# Shaping a nanobody against a GIY-YIG nuclease family protein

The target was a GIY-YIG nuclease family protein from Nevskiaceae, possibly a single domain of it: MPDSPAPAPWYVYMLECTGDLLYTGVTPDVAQRFEKHRSGRGAAFTRINPPLRVLAALACENRSAALKAEAALKKRRRPAKLAWVRENPWPT

The starting binder was a nanobody (VHH) of 122 residues: QVQLQESGGGLVQAGGSLRLSCAVSGSISRIVIMGWYRQAPGKQREFVASIFSSGSIYYRDSVKGRFTISRDNAKNTVYLQMNSLKPEDTAVYYCNAKVFLRAGDGVAKNYWGQGTQVTVSS

The two are predicted to dock like this:
């Protein structure tokens, strides 16, 4: 192979949780991370407010880029978060 | 300029088959995810199938076992083989690609095709 394999992307993602709540996180594998949340092994927030589905995700080049995007997304108010969800449909 | 060109739509009888193609052209660094969405009149666009650069494949539950997504990496083309078509599959089918335009851009961009009509008559 003339080139090294491209590094696996990271994702910033958003979940719909019970109570009409939104959860934002980062992961290299959205499906795997969602299952951890569903099983109660993902985060305290999603243990208290169980996740219903993945609303959206956006691919990022690496973990650092995903963390930057996550920080920016967390600062948005709910209408802007929902606009972001519509712009970044997750294919699952 | 990045462009997605769908082809393969048309009119088919229920129980029939169609094969959709979507080619990505233009200057890009790499494709992360390619997939198909569909939209019927008066409805929201909905996910149909996706294929990740990792090889992972996902389907909407209602098409599992009937539709098959595949990819030709050399041609930057994704296909959707649609078998056992039903009238409820009638929609405009849109190709979507999530790509990095250049190394160092940080986040991927979404590109959409213009869509191809699939009509399934009973």
């Amino acid at each position: 192979m003339p080139d090294s394999p491209a590094p696996a992307p990271w994702y910033v993602y958003m979940l719909e949780c019970t109570g009409d709540l939104l959860y934002t996180g980062v992961t290299p594998d959205v499906a795997q991370r969602f299952e951890k949340h569903r099983s109660g092994r993902g985060a305290a927030f999603t243990r208290i407010n169980p996740p219903l589905r993945v609303l959206a995700a956006l691919a990022c080049e690496n973990r650092s880029a995903a963390l930057k995007a996550e920080a920016a997304l967390k600062k948005r108010r709910r209408p802007a978060k929902l606009a972001w969800v519509r712009e970044n449909p997750w294919p699952t | 300029q990045v462009q997605l060109q769908e082809s393969g739509g048309g009119l088919v009888q229920a129980g029939g088959s169609l094969r959709l193609s979507c080619a990505v052209s233009g200057s890009i660094s790499r494709i992360v995810i390619m997939g198909w969405y569909r939209q019927a009149p008066g409805k929201q666009r909905e996910f149909v199938a996706s294929i990740f650069s990792s090889g992972s494949i996902y389907y909407r539950d209602s098409v599992k076992g009937r539709f098959t997504i595949s990819r030709d990496n050399a041609k930057n083309t994704v296909y959707l083989q649609m078998n056992s078509l039903k009238p409820e599959d009638t929609a405009v089918y849109y190709c979507n690609a999530k790509v990095f335009l250049r190394a160092g851009d940080g986040v991927a961009k979404n590109y959409w095709g213009q869509g191809t009509q699939v009509t399934v008559s009973s």

The site had three parts. A target strand, L58 to C60, and the loop residue E61 after it lay against the binder's CDR3. The target's C-terminal tail, including P89, W90, P91 and T92, met the binder's framework and parts of all three CDRs. Near the target's N terminus, A6, P7 and P9 touched CDR1. Residues are numbered sequentially along each chain, without an antibody numbering scheme.

All structures and binding outcomes here were computed, and none was measured. Each variant was made from, and compared with, the best design up to that point, called the parent.

## CDR3 and the target strand

With F100R, the binder was predicted to grip the target far worse. In the parent, the F100 ring lay against target A59, C60 and E61, whereas the variant could not be placed reliably on the target. Arginine might seem a natural partner for E61, but a flexible, charged chain was probably a poor substitute for a flat, nonpolar ring.

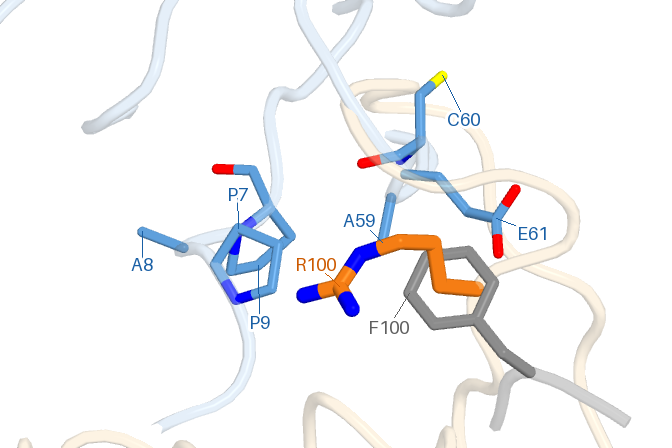
F100R is laid onto the parent's pose near target A59, C60 and E61, with the old side chain gray, the new one orange and target residues blue. Each close-up shows one of several predicted models, with close polar atoms joined by dashes; some don't hold up in repeat predictions, and the text doesn't count them.

The G106A variant was predicted to bind about as strongly as the parent and was not kept. Alanine preserved the main-chain hydrogen bond to the backbone of target E61, although a further bond to E61 disappeared, as did the one from binder G104. The loop apparently tolerated a methyl group and some thinning of its hydrogen bonds.

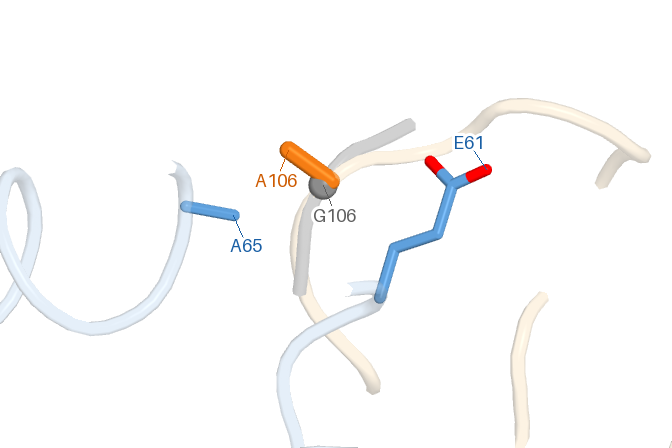
G106A is shown with target E61 and A65.

## CDR2 and the tip of CDR3

Placed in the parent, F52Y+Y58F appeared highly unfavorable to modelled binding. Binder F52 had rested on target W90 and P91, and binder Y58 on target T92, but the variant had no dependable bound arrangement. A new hydroxyl may have been unwelcome against the nonpolar tryptophan and proline rings, though the effects of the two edits could not be separated.

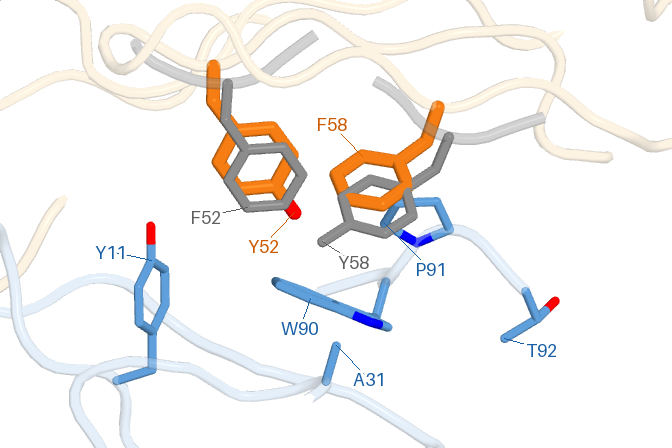
F52Y+Y58F is shown with target Y11, W90, P91 and T92.

S54D+D105S made the binder bind better in the prediction, and this variant became the parent. Binder position 54 had no consistent target contact before or after. Position 105 bonded to target E61 through its backbone in both designs, so the contacts did not explain the gain. Removing a negative charge near E61 may have eased repulsion, but neither edit was tried alone.

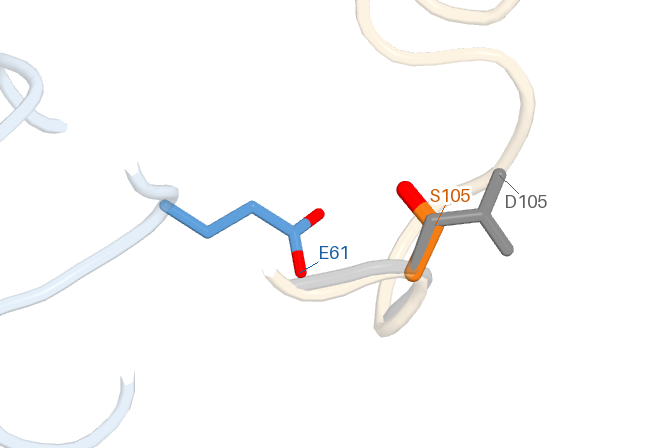
D105S is shown beside target E61.

## CDR3 around target E61

Where S105T+V107P was made, predicted affinity fell steeply. Binder T105 lost its hold on target E61, and neighboring G106 lost its hydrogen bonds to that residue too, even though P107 reached target C60 as well as L58. Proline and the branched threonine both restrict backbone shape, so either could have bent the loop away from its bonding geometry.

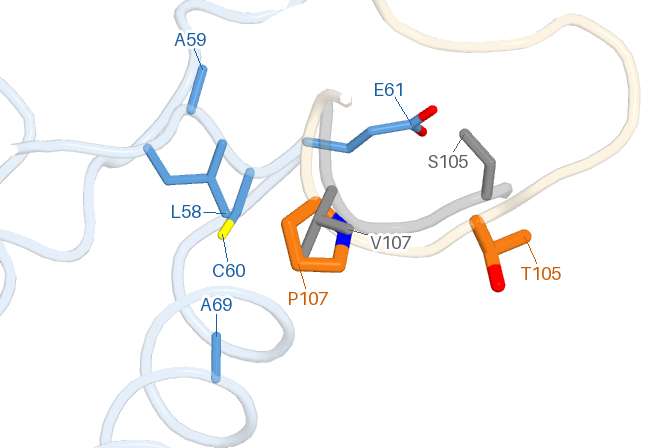
S105T+V107P is shown with target L58, C60 and E61.

As a variant of the parent, F100Y was a much weaker predicted binder. The tyrosine formed hydrogen bonds to the backbone of target C60 and E61 but no longer covered A59. Farther away, binder R30 lost its bond to target P7, and binder I33 came off target W90. Accommodating the hydroxyl may have shifted the whole binder, at a cost greater than the new bonds repaid.

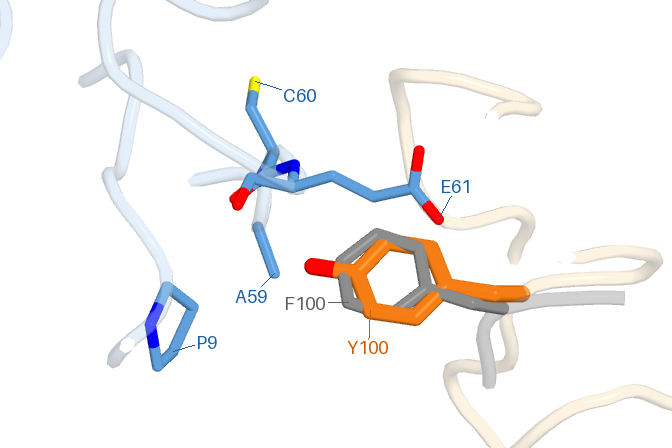
F100Y is shown with target P9, A59, C60 and E61.

With Y58S+F100L, the binder was expected to hold the target less well. Binder S58 no longer reached target T92, and L100 touched only target E61. The backbone bonds from binder G104, S105 and G106 to E61 were lost, apart from the main-chain pairing of G106. A new contact between binder K98 and target W90 evidently did not make up the difference.

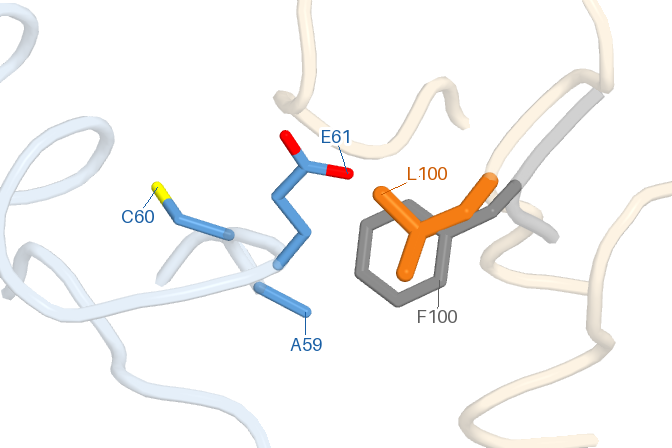
F100L is shown with target A59, C60 and E61.

The F100M variant was computed to bind less strongly than the parent. Methionine still touched target A59, C60 and E61, yet binder residues 104 to 106 again lost backbone bonds to E61. This suggested that the rigid phenyl ring also helped position the neighboring loop, which a flexible chain touching the same residues did not.

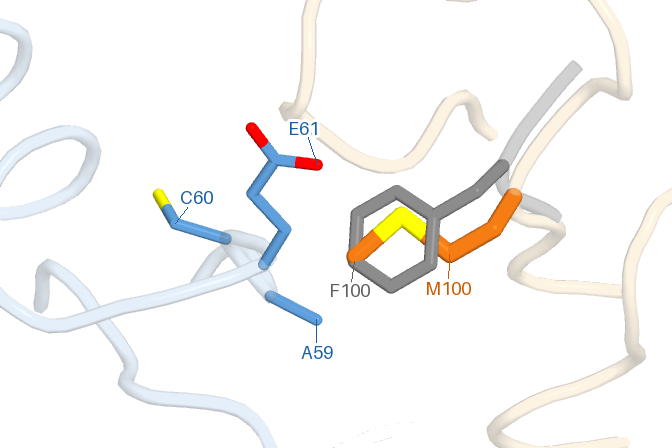
F100M is shown against target A59, C60 and E61.

## Along the strand edge and beside target P91

R102M+V107I seemed unfavorable to predicted binding. Binder residue 102 only grazed target E61, whether arginine or methionine, and residue 107 stayed against target L58. The contacts offered no explanation, although losing a positive charge near E61 or adding bulk beside the strand might have mattered.

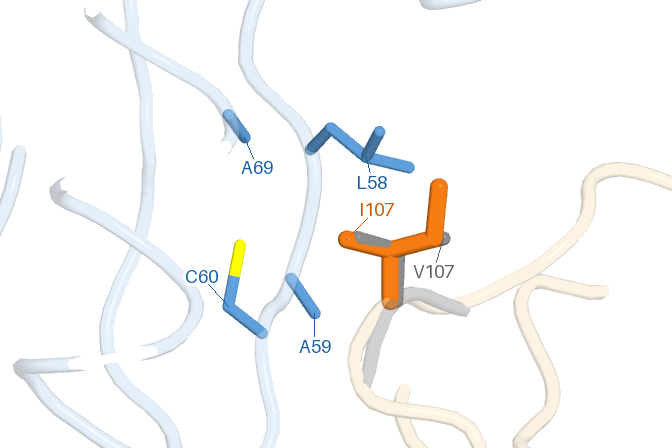
V107I is shown with target L58, A59, C60 and A69.

A108R made the modelled binding far worse. Binder A108 had nestled against target A59 while their backbones shared a hydrogen bond, and with arginine no trustworthy complex emerged. Backbone pairing holds two chains close together, which probably left too little room for a long side chain.

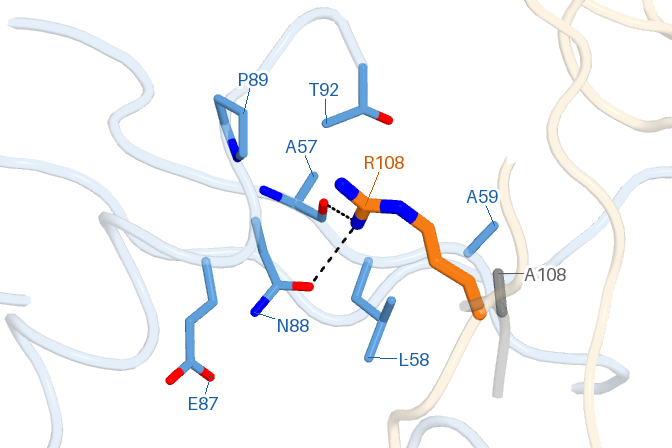
A108R is shown with target L58, A59, E87 and N88.

Where S50E+G106S was made, computed affinity slipped. Binder E50 still touched target P91 but lacked the serine's bond to its backbone, and binder F52 lost contact with P91. In CDR3, S106 kept its main-chain pairing with target E61 and leaned against that residue, while the loop's other backbone bonds to E61 disappeared. Both regions were disturbed, so neither edit could be blamed alone.

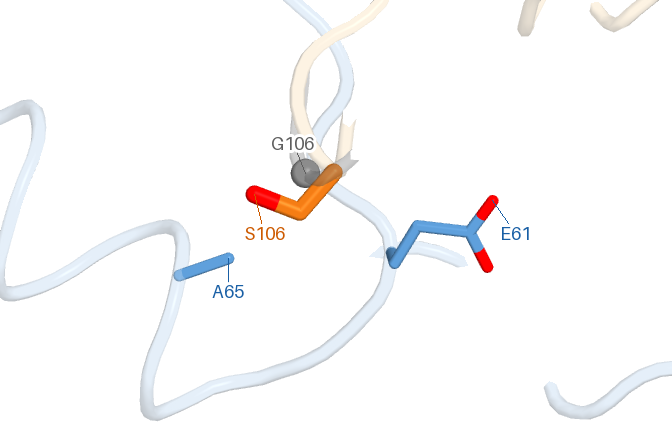
G106S is shown with target E61 and A65.

## Packing against the tail and the strand

I33W was predicted to be about as effective a binder as the parent and was not carried forward. In this parent, binder I33 touched target W90 and P91. Tryptophan kept only P91, while binder K98 gained a hydrogen bond to target N88. The position seemed to accept a larger nonpolar group without profiting from it.

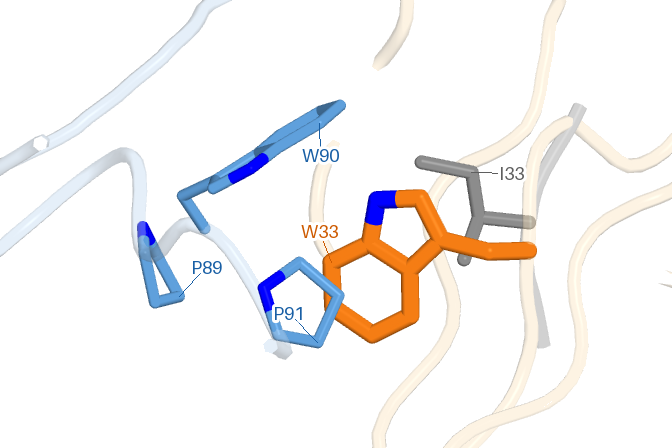
I33W is shown with target P89, W90 and P91.

With F100M+G104E, the binder's predicted grip was far worse. Binder M100 lost target A59, E104 made no lasting contact, and R30 came away from target A6. Binder S105 exchanged its backbone bond to target E61 for a side-chain one. Because F100M alone had cost less in the same parent, G104E probably added to the harm, perhaps by removing glycine's flexibility or by bringing a negative charge near E61.

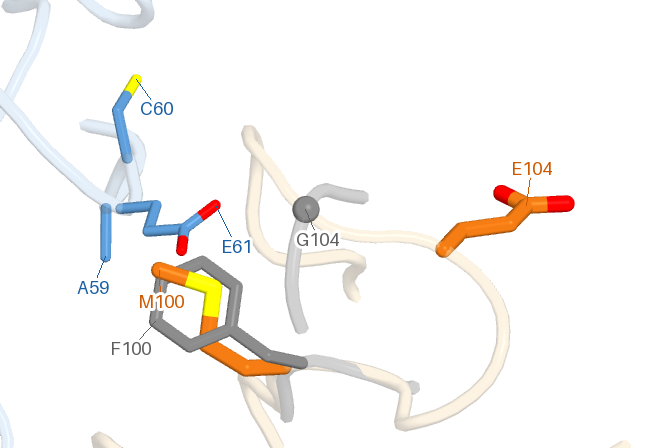
F100M+G104E is shown with target A59, C60 and E61.

The F52L+A108T variant was expected to bind much less strongly than the parent. Its position on the target was too uncertain for new contacts to be read. Leucine removed the aromatic face that had met target W90 and P91, while threonine put a branched side chain where alanine had fitted against target A59. Either change could have been responsible.

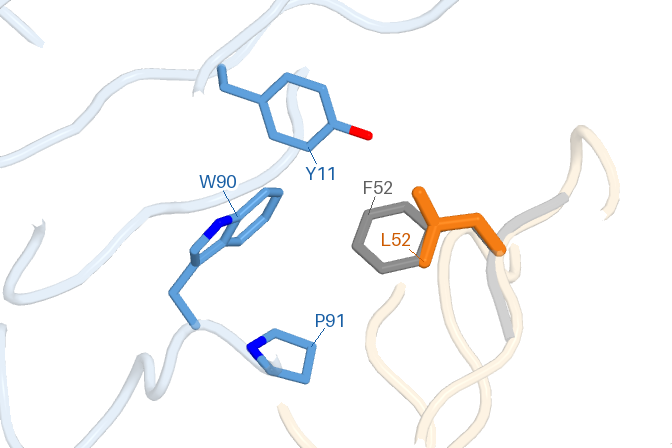
F52L is laid onto the parent's pose beside target Y11, W90 and P91.

I33P appeared strongly unfavorable to computed binding. The isoleucine had lain against target W90 and P91, and the proline variant found no convincing placement. Since tryptophan had been tolerated here, the likelier problem was the binder's own backbone, which proline constrains and deprives of an amide hydrogen.

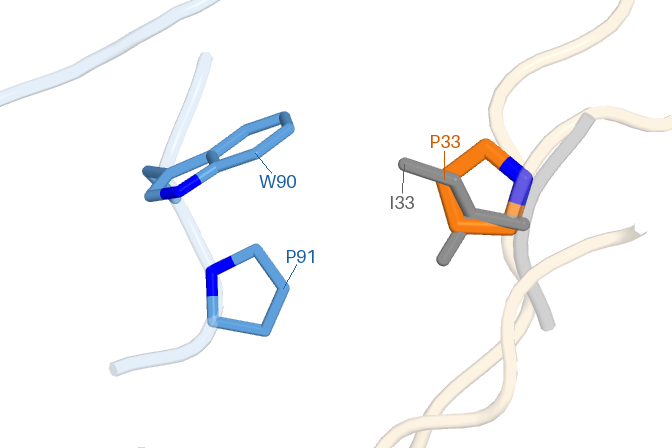
I33P is shown with target W90 and P91.

## CDR1, CDR3 and CDR2 across the site

R30W+V107L made the binder bind worse in the prediction. Binder W30 touched target A6 and P9 but gave up the arginine's hydrogen bond to the backbone of P7. Binder L107 reached target C60 in addition to L58. The extra nonpolar contact apparently did not repay the lost bond or the added bulk, though each edit's share was unknown.

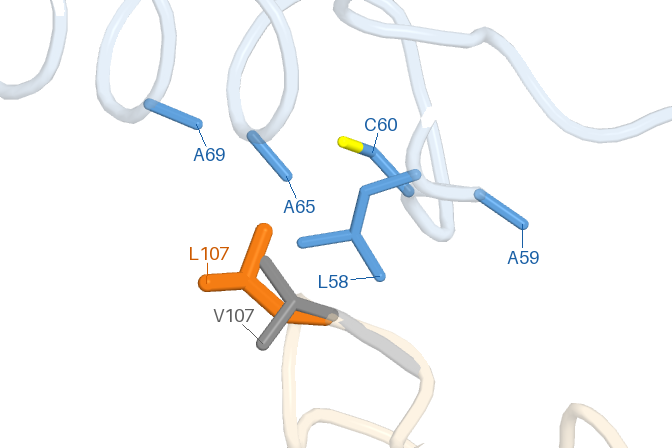
V107L is shown with target L58, C60, A65 and A69.

Where F100L was made alone, predicted affinity dropped sharply. Leucine touched target C60 and E61 but missed A59, and binder residues 104 to 106 lost backbone bonds to E61. Nonpolar character alone thus seemed insufficient at position 100. Y58S+F100L had cost less in the same parent, hinting that replacing binder Y58 had softened the loss.

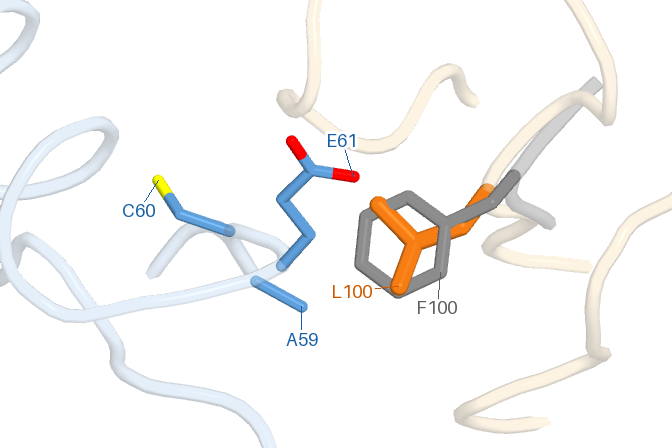
F100L is shown beside target A59, C60 and E61.

As a variant of the parent, Y58K was a stronger predicted binder, and it was kept. The binder's tyrosine had rested on target T92, whereas lysine lay along target P91 and formed a hydrogen bond to its backbone. Lysine plausibly suited this spot because its hydrocarbon stem could cover the proline ring while its amino group reached a carbonyl oxygen.

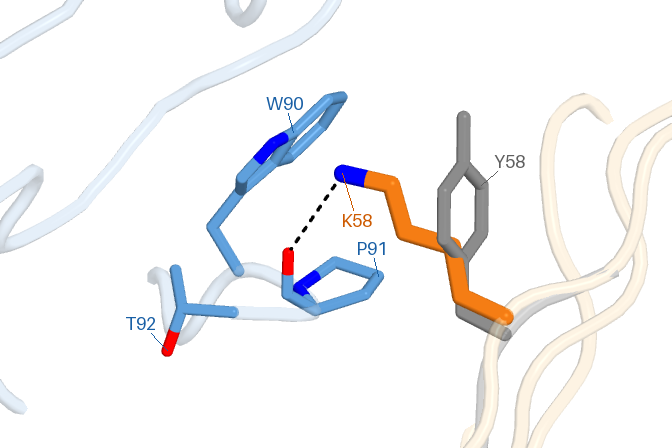
Y58K is shown with target W90, P91 and T92.

## The whole interface

The best design overall carried S54D+Y58K+D105S and was predicted to bind far better than the starting nanobody, with a confidently modelled interface.

Its sequence was: QVQLQESGGGLVQAGGSLRLSCAVSGSISRIVIMGWYRQAPGKQREFVASIFSDGSIKYRDSVKGRFTISRDNAKNTVYLQMNSLKPEDTAVYYCNAKVFLRAGSGVAKNYWGQGTQVTVSS

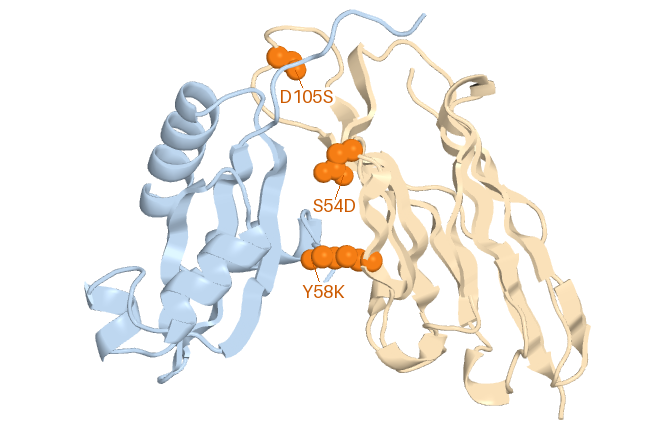
The whole final complex is shown with the target pale blue, the binder pale orange and the side chains changed by S54D+Y58K+D105S as orange spheres.

Along the target strand, the predictions favored a CDR3 that could lay its backbone close against A59 and E61. Binder position 100 did best as phenylalanine, ahead of arginine, tyrosine, methionine and leucine. Small residues at binder positions 104 to 106 supported the hydrogen bonds to target E61, and alanine at 108 suited the pairing with target A59. Valine remained the choice at binder position 107, although its replacements were tried only alongside other edits.

At the target tail, the predictions favored binder F52 against W90 and P91, a nonpolar residue such as isoleucine at binder position 33, and lysine at 58 to reach the P91 backbone. Binder Y37, K98 and W112 held target P89, binder F47 and S50 met P91, and binder R45 and N110 bonded to the stretch from R86 to N88. Binder R30 tied down the target's N-terminal loop. None of these supporting residues was varied alone, so their requirements remained less certain.

The predictions argued against a long side chain at binder position 108, proline at 33 and any tested replacement of F100. More tentatively, they also disfavored acidic or backbone-stiffening residues in the loop facing target E61. Extra contacts did not improve predicted binding when they came at the expense of that loop's main-chain pairing or the fit of the F100 ring.